# A Nanobody Against a Bacterial Glutamine Amidotransferase Domain

The target is a glutamine amidotransferase domain-containing protein from Bacteria.

Target sequence: MVAIIKNVKEEGPGSIEDFLKENSIPFKIFEAELGEFPASLEEYKYLIVLGGPMGVYEMDLYPNLKRVAKIIEEALERGLKVLGVCLGAQLLAHVLGGRVYKGPRPEIGWLDIELTDSGKVDQAIRALAKHPETGEISTRFKVFHWHGDTFDLPSRAIHLARSDLYQNQAFKYEDRVYALQFHVEVTEELLSTWFENSPLKERVLSEFQTLKSEYSERAKNFYQALFK

Starting nanobody: DVQLVESGGGSVQAGGSLRLSCAASGRKYFVRAMAWFRQAPGKEREFVVAINLAPGSTSYADSVKGRFTISVDNAKDTVYLQMNSLKPEDTAVYYCAADKFGFFDDEYFNYWGLGTQVTVSS

Structure prediction before any mutation:
Amino acid sequence: MVAIIKNVKEEGPGSIEDFLKENSIPFKIFEAELGEFPASLEEYKYLIVLGGPMGVYEMDLYPNLKRVAKIIEEALERGLKVLGVCLGAQLLAHVLGGRVYKGPRPEIGWLDIELTDSGKVDQAIRALAKHPETGEISTRFKVFHWHGDTFDLPSRAIHLARSDLYQNQAFKYEDRVYALQFHVEVTEELLSTWFENSPLKERVLSEFQTLKSEYSERAKNFYQALFK
Amino acid sequence: DVQLVESGGGSVQAGGSLRLSCAASGRKYFVRAMAWFRQAPGKEREFVVAINLAPGSTSYADSVKGRFTISVDNAKDTVYLQMNSLKPEDTAVYYCAADKFGFFDDEYFNYWGLGTQVTVSS
Repeated sequence: MVAIIKNVKEEGPGSIEDFLKENSIPFKIFEAELGEFPASLEEYKYLIVLGGPMGVYEMDLYPNLKRVAKIIEEALERGLKVLGVCLGAQLLAHVLGGRVYKGPRPEIGWLDIELTDSGKVDQAIRALAKHPETGEISTRFKVFHWHGDTFDLPSRAIHLARSDLYQNQAFKYEDRVYALQFHVEVTEELLSTWFENSPLKERVLSEFQTLKSEYSERAKNFYQALFK
Repeated sequence: DVQLVESGGGSVQAGGSLRLSCAASGRKYFVRAMAWFRQAPGKEREFVVAINLAPGSTSYADSVKGRFTISVDNAKDTVYLQMNSLKPEDTAVYYCAADKFGFFDDEYFNYWGLGTQVTVSS
């Protein structure tokens, strides 16, 4: 069973939910804004922590973030498999002892990540990197970025990806914890909601129309490797 | 789903003062910086001032430095623009804007108010 922490109503599970439904994998979404949190992780094998606009360094202003961090700690102690996306990745880095901080400038839109040597051989990241038409492992490919904060790599974490602007775009920890700074889960609906009143809306959605078949297949391959 | 409401506009003689307010409501998680822009008739919208809501750093356009002061009331999620020594050139519609990331580039301001008119007569 998969526990999904949704930090804010606008940043839902997207294509992760689509994958879980298509594969009949039981899951429950906990909406932090509604006060919904798992009472226990005993019945769960996977924890997914989604994005949000809050900064990890602002936990005193956002009690829900403190609670999500404690849930992550429990998941790590129990040996759950964990995926953190954007804010979720930053919370993972924080829980694992890495510093989270505001970066030099925002990274927004369809921009390349580049795999590290470890990323090129990691089973889950290779699945994301496999081009759906050719079968080739892409060492550089477009993903969706929507962040201004970044993190130091936790000690003993394995560095998996970078971008031109941010060295740390993905890491894994203990072969069961994945942190992705970029948004693997985006759908047209999510992007439309996020950029509804943004001057970037047209460019973001237009590029997605070109990329969505490839990106959706890359994401599904990643989820298949993750939820084995 | 952030709403920004400006108030405090009006008419004033050159050399006078006005104080604008901008109240943010709704999805406040997405508000980390607030700014004022202005647009005079027949001109492009221009930056006036911005502030990060925590830690409160500011950036002012050169044309308003020393005359305009931005301040914030975090308890009310409201920013104020004190405009002193007003000139006819300050006549414009003043817009409040808000940004998710806390950077002062207008490309990143996702939320905009409807504006309030400021008129400075000679």

Nobody has measured binding here: the structures and the effects described are all output from a structure prediction model.

## CDR3 and CDR1 on the target's loops

Counting sequentially along the nanobody, F101 and E107 both lie in CDR3. What happens when the starting design, the first reference, takes F101S and E107W together?

The variant scores far below the reference, which stays in place. In the reference, F101 packs against the target's P106, I108, W146 and H147, while E107 rests on L200. With both mutations the model no longer places the nanobody confidently. Serine is small and polar, so it probably cannot fill the space of a phenylalanine ring among these residues; the share owed to E107W is unknown.

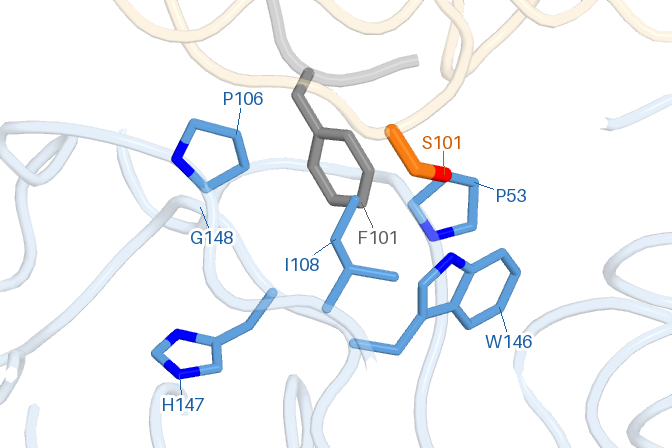
Close-up of F101S laid onto the earlier design's pose, with the old side chain gray, the new one orange and target residues P106, I108, W146 and H147 among those in blue. Here and below, any dashes link polar atoms that lie close in one sampled model; the text goes by what most predictions agree on, which may be fewer bonds.

R27 and R32 are two arginines in CDR1. How does the same reference respond to R27L plus R32Y?

This pair is predicted to be severely damaging, and the reference is kept. R27 forms salt bridges with the target's E10 and E33, despite having the like-charged K9 nearby. R32 forms salt bridges with E58 and D149 and a hydrogen bond to Y57. Neither leucine nor tyrosine carries a positive charge, so the likely cost is the loss of pairing with four acidic residues. The model finds no reliable pose to show what replaces it.

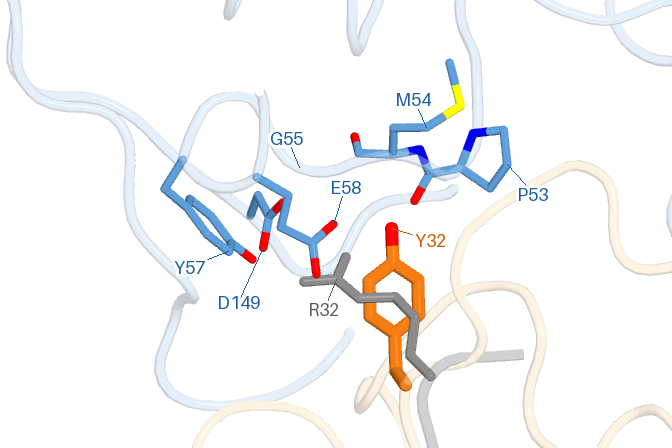
Close-up of R32Y laid onto the earlier design's pose, with target residues including Y57, E58 and D149.

Now take four mutations at once: R27D and Y29F in CDR1, F109R and N110P late in CDR3. Do they help?

They are expected to hurt badly, and the reference does not change. Y29 packs on the target's V8, E33, P53, M54 and Y62, whereas F109 and N110 make only glancing contact with the target. R27D puts a negative charge where R27 had paired with E10 and E33, a plausible source of repulsion. Still, the four changes arrive together and the pose is lost, so no single one can be blamed.

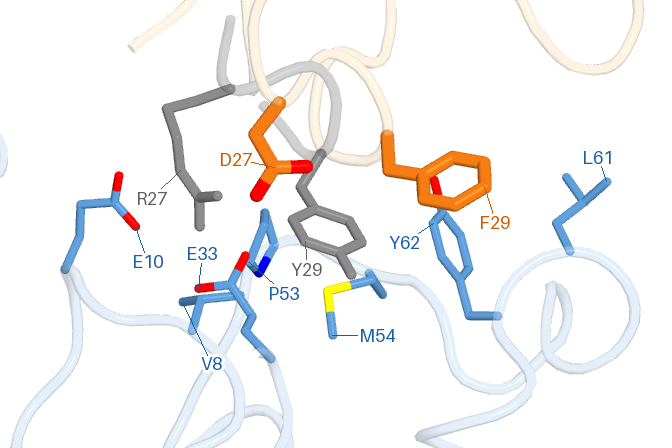
Close-up of Y29F and R27D laid onto the earlier design's pose, with target residues including V8, E10, E33 and P53.

Tyrosine is phenylalanine with a hydroxyl group added. Can F101Y, paired with E107T, serve in the same reference?

The variant scores below the reference, which is retained. The original F101 sits against P106, I108, W146 and H147 of the target, and E107 against L200; after the change neither contact can be read with confidence. The added hydroxyl may be unwelcome in a mostly nonpolar setting, but E107T could also contribute.

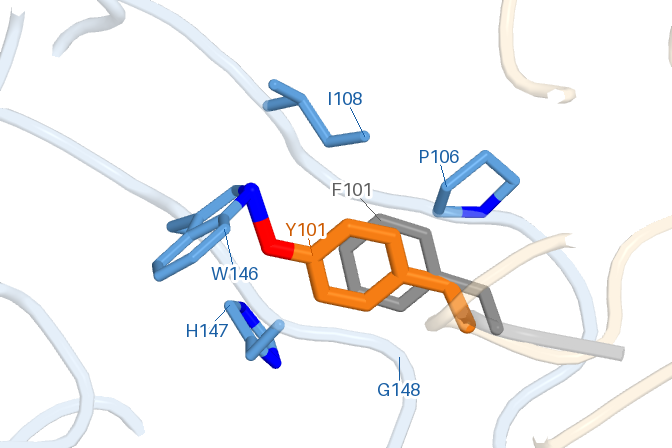
Close-up of F101Y, with target residues P106, I108, W146, H147 and G148.

## The end of CDR3 and the face of CDR1

F109 sits near the end of CDR3. What does F109I do on its own?

It is predicted to be beneficial, and the variant becomes the new reference. The contacts at the site hardly explain this: phenylalanine and isoleucine alike only brush the target's P199. The changes appear in CDR1 instead, where Y29 gains packing on E10 and a hydrogen bond to E11 but leaves E33 and Y62, and F30 moves from E10 to W146. Perhaps the smaller side chain lets the loops settle differently.

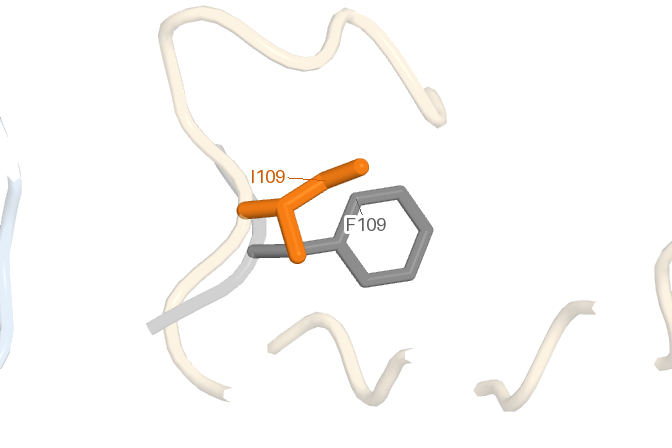
Close-up of F109I, where no target residue is close enough to be drawn.

With I109 in place, Y29 packs on the target's V8, E10 and P53 and hydrogen-bonds to E11. What follows from Y29I?

The mutation is computed to be unfavorable, so the reference stands. I29 makes no steady contact with the target. F30 gains P53 but loses W146, and D1 gives up a hydrogen bond to N197 while the backbone of V2 picks one up. Isoleucine has neither a ring nor a hydroxyl, which probably explains the lost hydrogen bond and some of the lost packing in this setting.

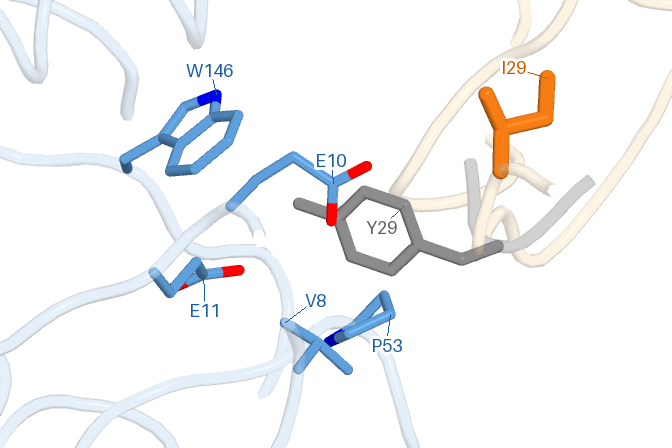
Close-up of Y29I, with target residues V8, E10, E11, P53 and W146.

F30L in CDR1 comes together with K100R, G102L and N110D in CDR3. What is the combined effect on the I109 reference?

This variant scores above the reference and replaces it, carrying all four mutations forward. Most contacts persist: L30 still packs on the target's W146, R100 on P53 and W146, and the backbone of residue 102 keeps its hydrogen bond to the target's K102. D110 now packs on S198, where N110 had only grazed N197. Y29 loses its hydrogen bond to E11, and F101 its contact with G148. The firmer touch at D110 may help, but the gain belongs to the set.

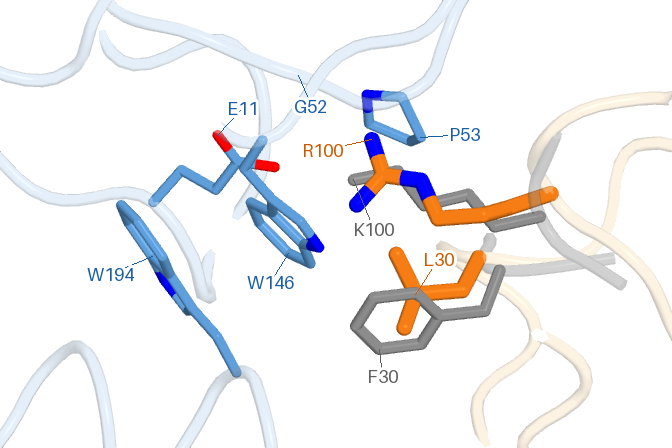
Close-up of K100R and F30L, with target residues including E11, P53 and W146.

## CDR1 and CDR3 together

In this new reference, R32 also hydrogen-bonds to the backbone of the target's P53. What do R32N and F101L do?

Together they are predicted to be highly deleterious, and the reference holds. R32 had also been bonded to Y57, E58 and D149, and F101 packed on I108, W146 and H147. Asparagine is neutral and shorter, so it cannot form those salt bridges; leucine is greasy but lacks a ring. Either loss could matter, and the model offers no trustworthy pose to separate them.

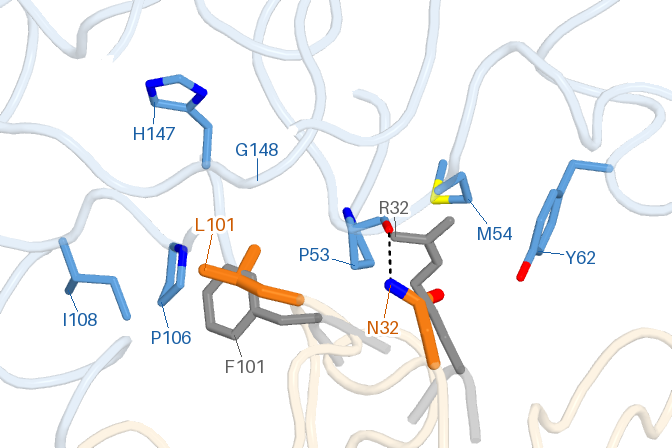
Close-up of F101L and R32N, with target residues including P53, I108 and H147.

Some substitutions are gentler. Does the reference accept R27Q, R32K, F103Y and Y108N in one step?

No: the set is computed to be strongly unfavorable, and the reference remains. R27 pairs with the target's E10 and E33, and R32 with E58 and D149. F103 packs across K102, G103, P104, R105, P106 and G148, and Y108 meets P106, I108 and L200. Lysine keeps the charge of R32 but has fewer groups for hydrogen bonding, while asparagine removes an aromatic ring. With no confident pose, the damage cannot be divided among the four.

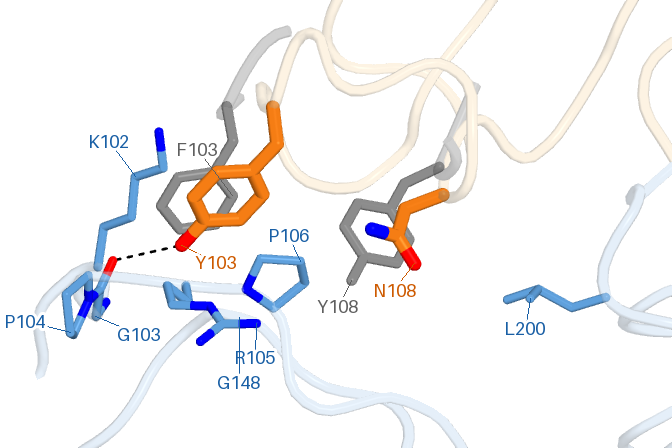
Close-up of F103Y and Y108N, with target residues including K102, P104, R105, P106 and L200.

What if F101 changes alone, to histidine?

F101H by itself is expected to hurt a great deal, and the reference is unchanged. F101 had been packing on the target's I108, W146 and H147, and that arrangement is no longer confidently predicted. Histidine keeps an aromatic ring, but a smaller and more polar one, so a ring alone is probably not enough here.

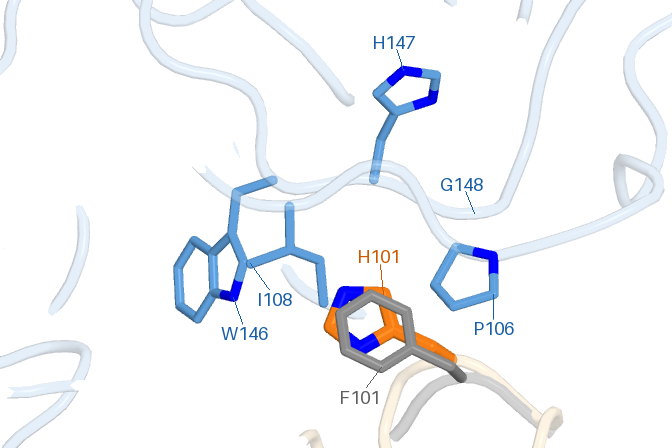
Close-up of F101H, with target residues P106, I108, W146, H147 and G148.

## From CDR1 through CDR2 to CDR3

Y29I returns, now on a reference that carries L30, R100, L102, I109 and D110. Is the result the same as before?

This time the mutation is predicted to be advantageous, and it enters the reference. Y29 packed on the target's V8, E10 and P53; I29 packs on V8, E33 and M54. Elsewhere, A54 gains packing on E58 and L102 on K102. Isoleucine's nonpolar side chain suits V8 and M54, and the altered surroundings presumably let it reach them.

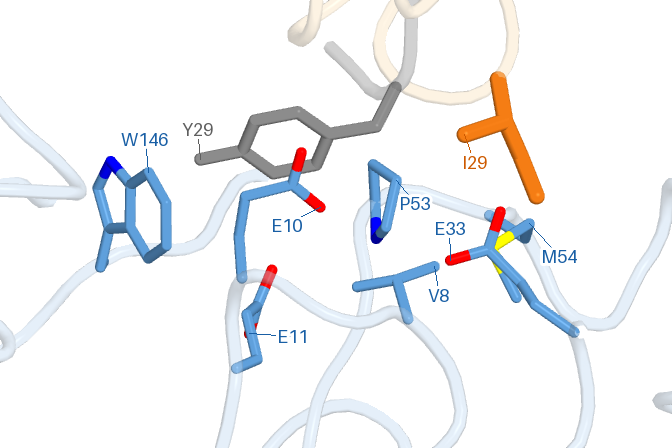
Close-up of Y29I, with target residues including V8, E33, P53 and M54.

V31 in CDR1 has no steady contact with the target. How does V31N fare alongside F101L?

The pair scores far below the reference, which is kept. F101 again had I108, W146 and H147 of the target as neighbors, and the new pose is not reliable. Losing the ring at 101 is a reasonable suspect, though V31N is not excluded.

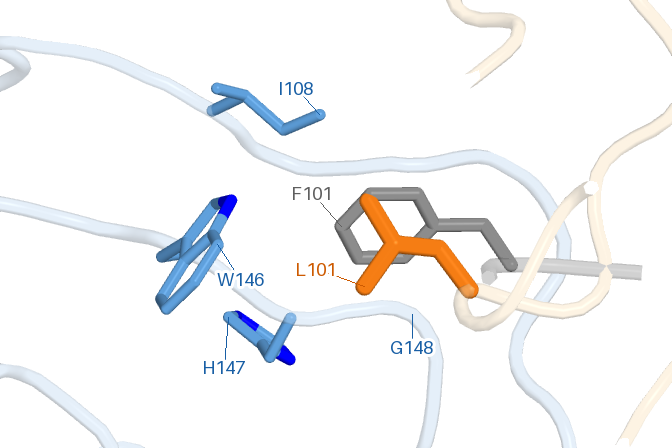
Close-up of F101L laid onto the earlier design's pose, with target residues I108, W146, H147 and G148.

P55 in CDR2 and D106 in CDR3 both lack steady target contacts. What do P55S and D106E do?

As a pair they are computed to be favorable, and both join the reference. S55 lightly touches the target's E58 and L61, while E106 still makes no steady contact. The clearer change is at N52, unmutated, which gains a hydrogen bond to E58. F101 gains G148 and loses W146. Replacing proline may loosen CDR2 a little, but the two mutations are not separated.

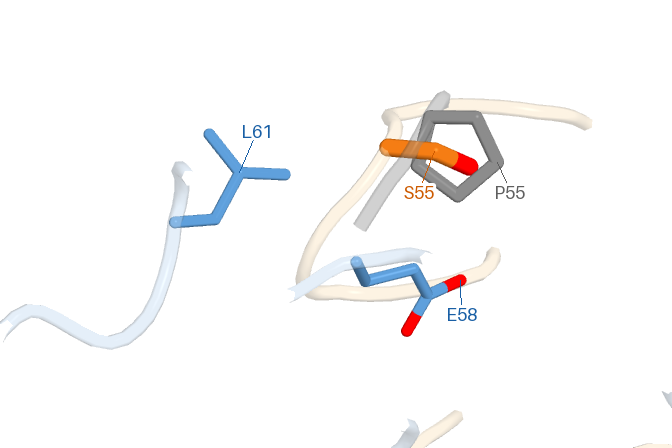
Close-up of P55S, with target residues E58 and L61.

## The basic and aromatic side chains of CDR3

R100 forms a salt bridge with the target's E11 and packs on P53 and W146. What does R100K, which keeps the positive charge, do?

It is predicted to be very damaging, and the reference stays. Yet K100 shows the same salt bridge and the same packing, so its own contacts do not explain the drop. The visible shifts are elsewhere: I29 trades V8 and E33 for M54, L30 leaves E10, and F101 gains W146. Arginine's larger, more hydrogen-bonding head group may matter in ways these contacts miss.

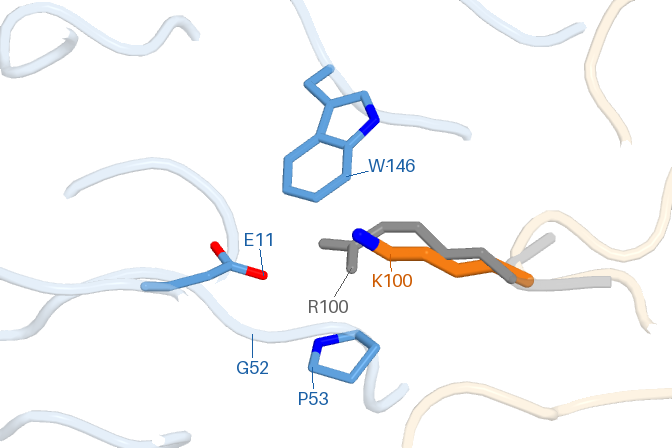
Close-up of R100K, with target residues E11, G52, P53 and W146.

Finally, what do F103L and I109V do to the reference?

Together they are expected to hurt severely, and neither is adopted. L103 keeps the target's K102, R105 and P106 but loses G103, P104 and G148, consistent with a smaller, ringless side chain. V109 no longer brushes P199, D110 loses S198, and Y111 loses N197. New contacts from R100 to the backbone of G52, and from F101 to P106 and W146, do not make up for this.

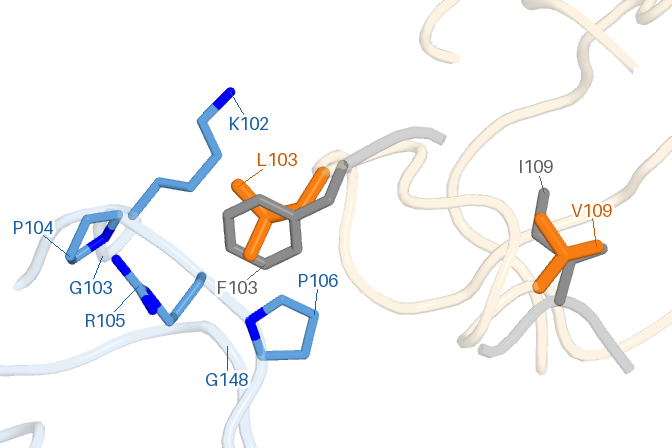
Close-up of F103L and I109V, with target residues including K102, G103, P104, P106 and G148.

The last reference is therefore the overall best: the starting design with Y29I, F30L, P55S, K100R, G102L, D106E, F109I and N110D. It is predicted to be far better than the start, with a confident interface.

Best design: DVQLVESGGGSVQAGGSLRLSCAASGRKILVRAMAWFRQAPGKEREFVVAINLASGSTSYADSVKGRFTISVDNAKDTVYLQMNSLKPEDTAVYYCAADRFLFFDEEYIDYWGLGTQVTVSS

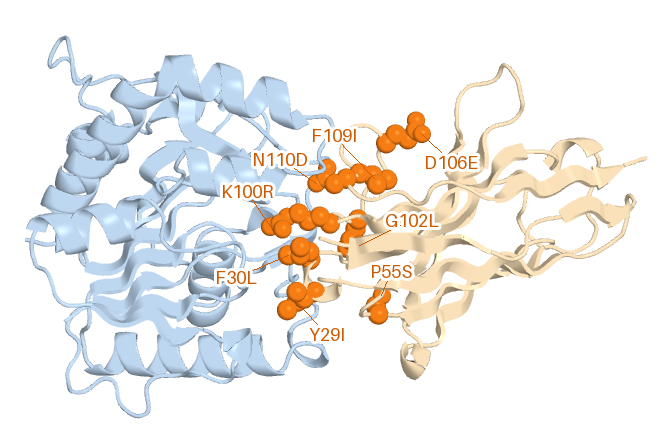
The whole final complex, with the target pale blue, the binder pale orange and the side chains that differ from the start as orange spheres.

## What this target wants from a binder

The predictions favor positive charge facing the target's acidic residues: R27 toward E10 and E33, R32 toward E58 and D149, and R100 toward E11. Arginine is the safest choice at all three. The evidence is cleanest at 100, where lysine alone is costly; at 27 and 32 every replacement fails, but always in company.

CDR3 needs phenylalanine at 101, beside I108 and H147. Serine, tyrosine, leucine and histidine all lose there, histidine on its own. F103, spread over K102 to P106 and G148, also looks best left alone, though tyrosine and leucine were tried only with other changes. Y108 packs on P106, I108 and L200, and its one replacement, asparagine, came in a failing set.

Around these anchors, context decides. Isoleucine at 29 is unfavorable in one setting and favorable in another, so a rejected mutation can merit a second look once its neighbors change. Isoleucine at 109 helps despite scant contact, and D110 ends with a hydrogen bond to S198. What to avoid, on these predictions, is removing or reversing the arginines' charge, or putting small or polar side chains in place of F101.